Q: The target is the importin N-terminal domain of Xenopus laevis Exportin-7-A.

Target sequence: AEKALVEFTNSSECLSKCQLLLERGSSSYSQLLAATCLTKLVSRSTNPLPLEQRIDIRNYVLTYLAT

Starting minibinder: SPALEALRISRRAVEQYAEADAAEAEQETPELEAEGERRDRAGKRVHIGSLLSIPEDAPGVPELLSQGLRNALAFIRIRAQRHIRREERRRRAQ

Modelled complex:
């Protein structure tokens, strides 16, 4: 189970799956998973996200929190 | 949680994964949030939402952007963990 979550965070689909968890998740567990995975994705030093993608994620998270 | 079931991720796995990361991060985040809110009127520190509004063309934007993003994500994580702990306490009280 832990290995599956590490692989989930490392996949190219991680960003879209985290958006799904925040938008369609009905529980705090979905929000916890999404926020934890996004934190790892934006904080990694190996293959860092381009600045443009980090701006996109910030804008999404701000919108999520405002609504 | 239909979203978690669709991805075939158990609630226990989510808790274990988040607890492993949060144990190392919790020592840094709660004090910064409390200090920031207290100093809203007296100092240069601002509400967490204001930190996320830093102009993109200012010097140091990549570092400030990353810190603001991590702070917002930490807020979501801490809020979710508090809710989970409240639900667990309620179940055990009966």
């Amino acid at each position: 189970a832990e290995k599956a979550l590490v692989e989930f965070t490392n996949s190219s689909e991680c960003l879209s799956k985290c958006q799904l968890l925040l938008e369609r998740g009905s529980s705090s567990y979905s929000q916890l998973l999404a926020a934890t995975c996004l934190t790892k994705l934006v904080s990694r030093s190996t293959n860092p996200l381009p600045l443009e993608q980090r701006i996109d994620i910030r804008n999404y998270v701000l919108t999520y929190l405002a609504t | 949680s239909p979203a978690l079931e669709a991805l075939r991720i158990s609630r226990r796995a989510v808790e274990q994964y988040a607890e492993a990361d949060a144990a190392e991060a919790e020592q840094e985040t709660p004090e910064l949030e409390a200090e920031g809110e207290r100093r809203d009127r007296a100092g240069k520190r601002v509400h967490i939402g204001s930190l996320l509004s830093i102009p993109e063309d200012a010097p140091g934007v990549p570092e400030l952007l990353s810190q603001g993003l991590r702070n917002a994500l930490a807020f979501i994580r801490i809020r979710a963990q508090r809710h989970i702990r409240r639900e667990e306490r309620r179940r055990r009280a009966q």

All structures and binding effects discussed here are computed, not measured.

Could the binder substitution A80S boost binding?

A: No, it is predicted to reduce binding. Binder A80, in helix 4, rests against target S28 and L32, whereas the serine variant cannot be placed reliably on the target. A hydroxyl may be a poor match for this snug spot beside a leucine.

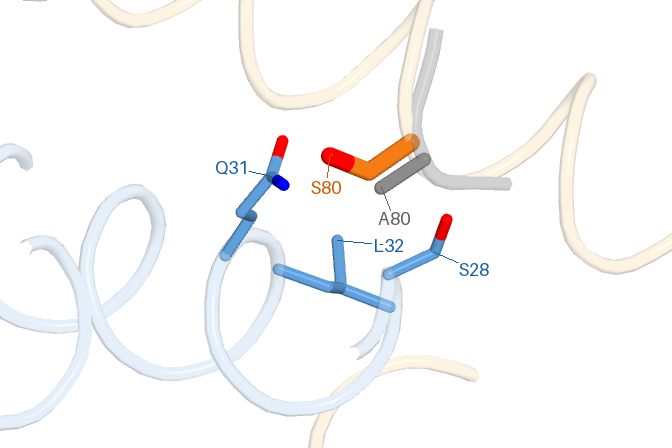
A80S beside target S28, Q31 and L32, with the old side chain gray, the new one orange and target residues blue. Throughout, dashed lines are the polar contacts of just the one model drawn; the description keeps to bonds found in a majority of the models.

Q: Is predicted binding lower or higher after A13W with E56L?

A: Lower. Originally, binder A13 grazes target A1 and L5, and the binder's loop residue E56 lies against target I55. The variant has no dependable pose. Tryptophan may be too bulky, but either substitution could be responsible.

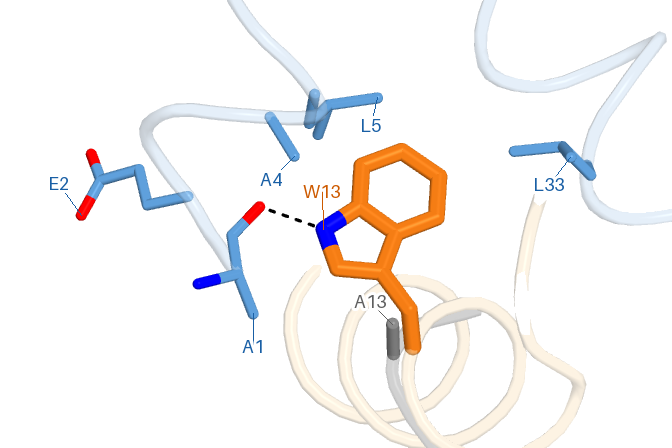
A13W near target A1, A4, L5 and L33.

Q: How does Y17F change the expected affinity?

A: It probably raises it slightly, making this the running best. Binder Y17, in helix 2, contacts target L5, T36 and K40 and hydrogen-bonds to T9. Phenylalanine gives up that bond but stays against L5 and T36, suggesting that the ring matters more than the hydroxyl.

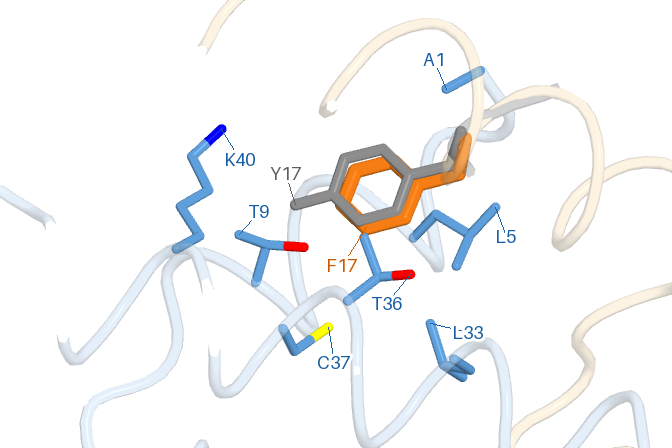
Y17F among target L5, T9, T36 and K40.

Q: In which direction does R70K push modelled binding?

A: Nowhere much, so the running best stands. Binder R70 only brushes target V42 and S43, while lysine settles against S43. Elsewhere, gains around binder I9 accompany losses at binder D21, L65 and L69. This peripheral position seems to accept either long, positive side chain.

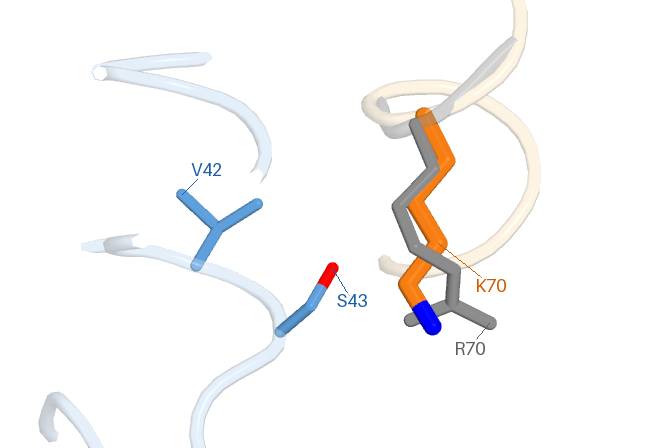
R70K beside target V42 and S43.

Q: True or false: compared with the running best, L69I with A80Q changes binding very little.

A: False; predicted binding deteriorates. Binder L69 nestles among target V42, I57, R58 and V61, and binder A80 meets target S28 and L32. No trustworthy pose emerges for the variant. Isoleucine's branching near the backbone or glutamine's polar bulk could spoil the fit, but their effects cannot be separated.

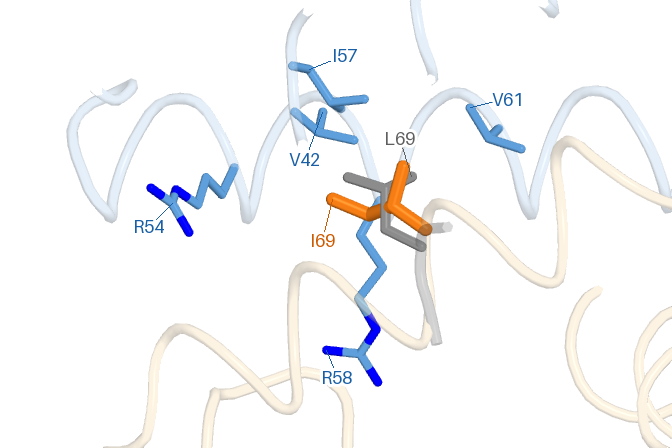
L69I among target V42, I57, R58 and V61.

Q: Could A13L strengthen binding?

A: No, the prediction is weaker binding. Binder A13 hardly reaches target L5, whereas leucine engages A4, L5 and F8. However, the pose shifts, and despite new contacts along helix 2, binder L4, L7 and I9 lose target Y29, F8 and L5, respectively. Both variants that enlarge position 13 fare worse, suggesting that a small residue lets its neighbors sit properly.

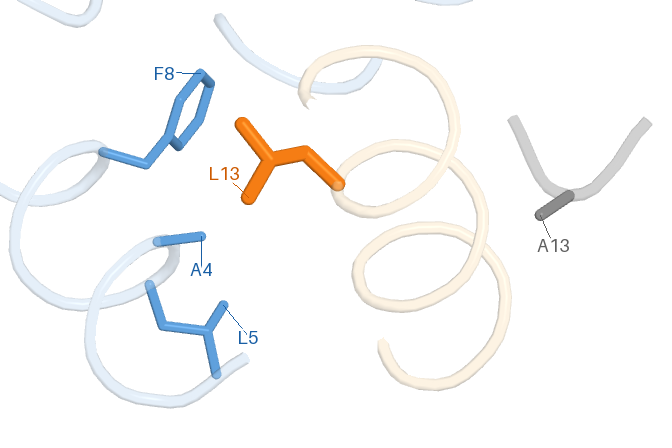
A13L near target A4, L5 and F8, with the old binder laid onto the new pose.

Q: Is computed binding lower or higher after E15V, L65W and Q81M together?

A: Slightly higher, and all three carry forward. Each position keeps its target partners: Y29 for binder V15, L32 for binder M81, and R54, I55 and R58 for binder W65. Binder S66 loses its hydrogen bond to target R54. Valine and methionine may suit their aromatic and aliphatic partners better than polar residues do, though no single substitution can take the credit.

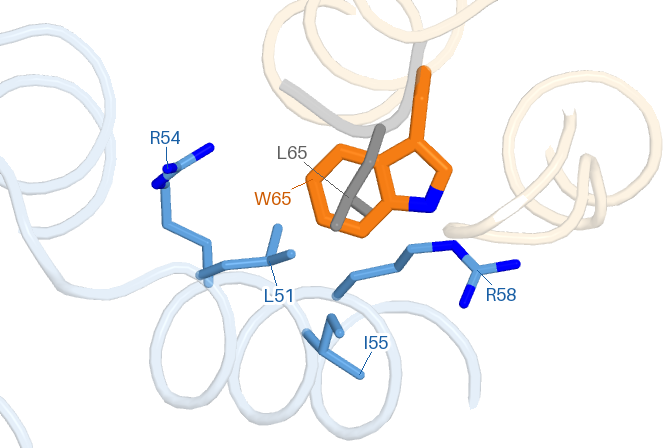
L65W beside target L51, R54, I55 and R58.

Q: How does L7W with I9Y change predicted affinity?

A: It probably leaves it unchanged, and neither is kept. Binder L7 touches target F8, K17 and L21, but tryptophan finds no lasting partner. Tyrosine at binder position 9 keeps target L5 and adds A4. The binder's N-terminus also trades contacts, losing target Y29 and S30 while binder E5 forms a salt bridge with target K17. The gains and losses may cancel.

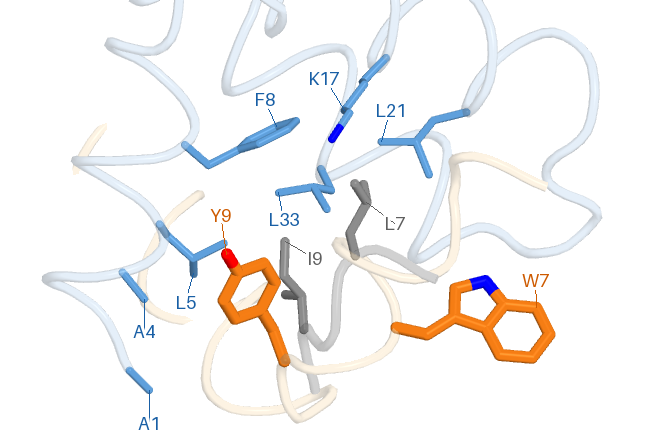
I9Y and L7W near target A4, L5, F8, K17 and L21.

Q: In which direction does R77Q push binding?

A: Predicted binding stays put, and so does the running best. Both side chains lie against target L32 and A35. Arginine also touches T36 and hydrogen-bonds to T39, whereas the shorter glutamine bonds to T36. With some contacts shifting elsewhere in helix 4, this looks like an even exchange in which the positive charge is dispensable.

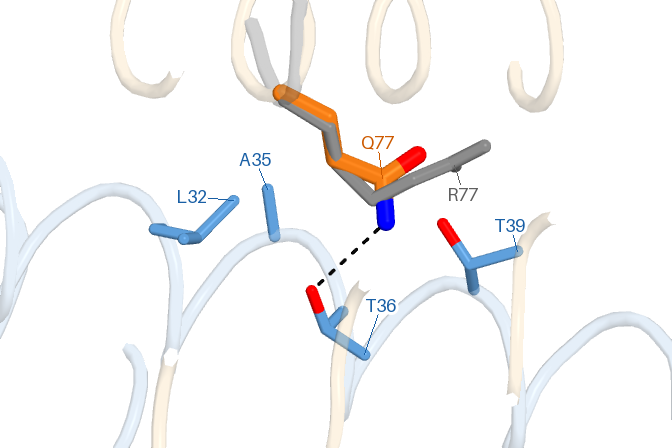
R77Q beside target L32, A35, T36 and T39.

Q: True or false: I48R with R77Q makes no difference to binding relative to the running best.

A: False; modelled binding improves slightly, and both carry forward. Glutamine again moves the hydrogen bond from target T39 to T36. Binder I48, in a loop, skims target L65, while its arginine replacement has no consistent target contact. Since R77Q alone is neutral, I48R seems to tip the balance, alone or in combination, but the contacts do not explain how.

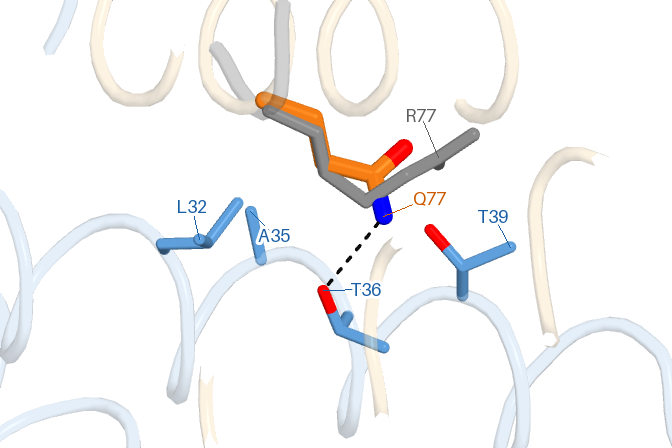
R77Q with target L32, A35, T36 and T39.

Q: Could A72K with I76H boost binding?

A: No, predicted binding falls sharply. Binder I76 fits against target A35, Y64 and L65, with binder A72 at the fringe of target V61, L62 and L65. Histidine gains a hydrogen bond to target Q31 but loses Y64, and lysine leans on target L62. Binder F75 and A80 also lose target L65 and S28, respectively. Polar groups on this hydrophobic patch are a plausible cause, though each substitution's share is unknown.

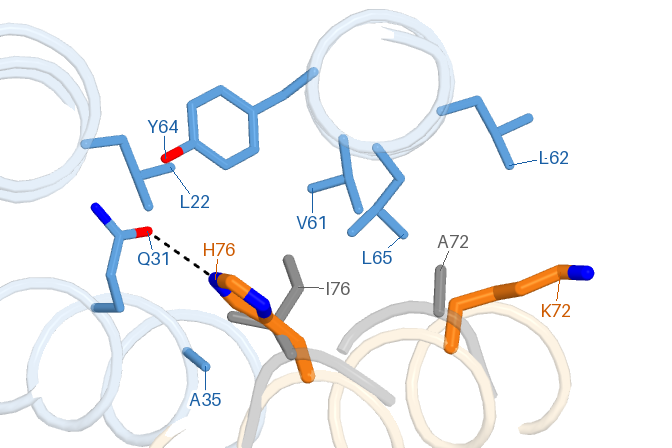
I76H and A72K near target Q31, A35, L62, Y64 and L65.

Q: Is expected binding lower or higher after P62E with W65L?

A: Higher, and this becomes the running best. Glutamate at binder position 62 keeps proline's contact with target L51 and adds a salt bridge to R54. The restored binder L65 retains tryptophan's contacts with target I55 and R58 and also reaches L51. Charge pairing is an attractive explanation, but leucine's fit or the removal of proline from helix 4 could contribute.

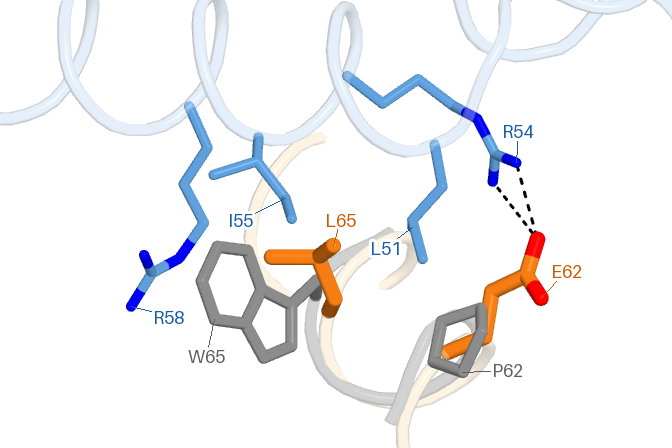
W65L and P62E beside target L51, R54, I55 and R58.

Q: How does R11I with V14W change affinity?

A: It is predicted to lower it greatly. Binder R11 lies on target Y29, and binder V14 on target L32 and L33. The replacements keep these partners, with isoleucine adding L33 and tryptophan adding T36. Yet binder L4, L7 and I9 lose the same contacts as with A13L. Extra bulk beneath helix 2 may dislodge the N-terminal segment, although losing arginine could also matter.

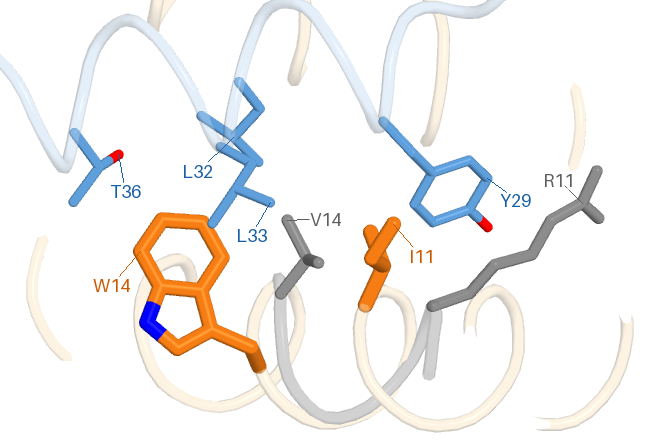
V14W and R11I near target Y29, L32, L33 and T36.

Q: In which direction do S53E, V61A and A80S push computed binding?

A: Downward, so none is kept. Binder positions 53 and 61 make no persistent target contact before or after, and serine preserves alanine's contacts with target S28 and L32. Farther away, binder D21 and E24 lose interactions with target K40. A80S is a suspect because it is also unfavorable alone, but its own contacts do not explain the decline.

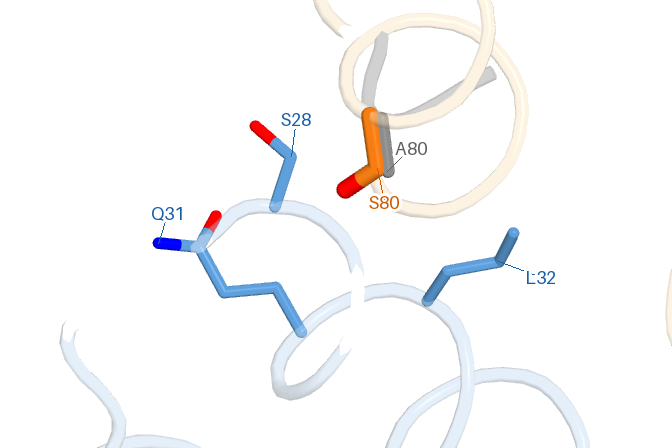
A80S beside target S28, Q31 and L32.

Q: Which design comes out best overall?

A: The one carrying E15V, Y17F, I48R, P62E, R77Q and Q81M. It is predicted to bind far better than the start, with a confidently modelled interface.

Final sequence: SPALEALRISRRAVVQFAEADAAEAEQETPELEAEGERRDRAGKRVHRGSLLSIPEDAPGVEELLSQGLRNALAFIQIRAMRHIRREERRRRAQ

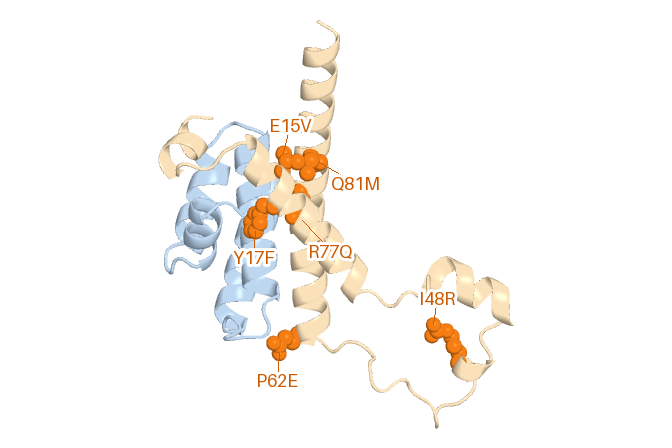
The whole final complex, with the target pale blue, the binder pale orange and side chains that differ from the start as orange spheres.

Q: What does this target want from a binder?

A: The predictions favor a hydrophobic face built mainly from two helices. On binder helix 4, L65, L69, L73, F75 and I76 cover a surface including target A35, L38, V42, I55, V61 and L65. Binder V14, V15 and A18 on helix 2 join A80, M81 and I84 around target Y29 and L32. Binder F17 supplies an aromatic ring against target L5 and T36, while binder L4, L7 and I9 add nonpolar contacts nearby.

Around that face, the favored design pairs acidic residues with basic ones: binder E62 with target R54, and binder D21 and E24 with target K40. Binder position 77 accepts arginine or glutamine as a hydrogen-bond partner, and position 70 accepts arginine or lysine.

The predictions also favor keeping alanine at binder positions 13 and 80. On the less direct evidence of combined substitutions, they argue against polar or charged residues at 72 and 76, and against pairing a bulky residue at 14 with isoleucine at 11. Added local contact seems to help little when it costs the binder its fit elsewhere.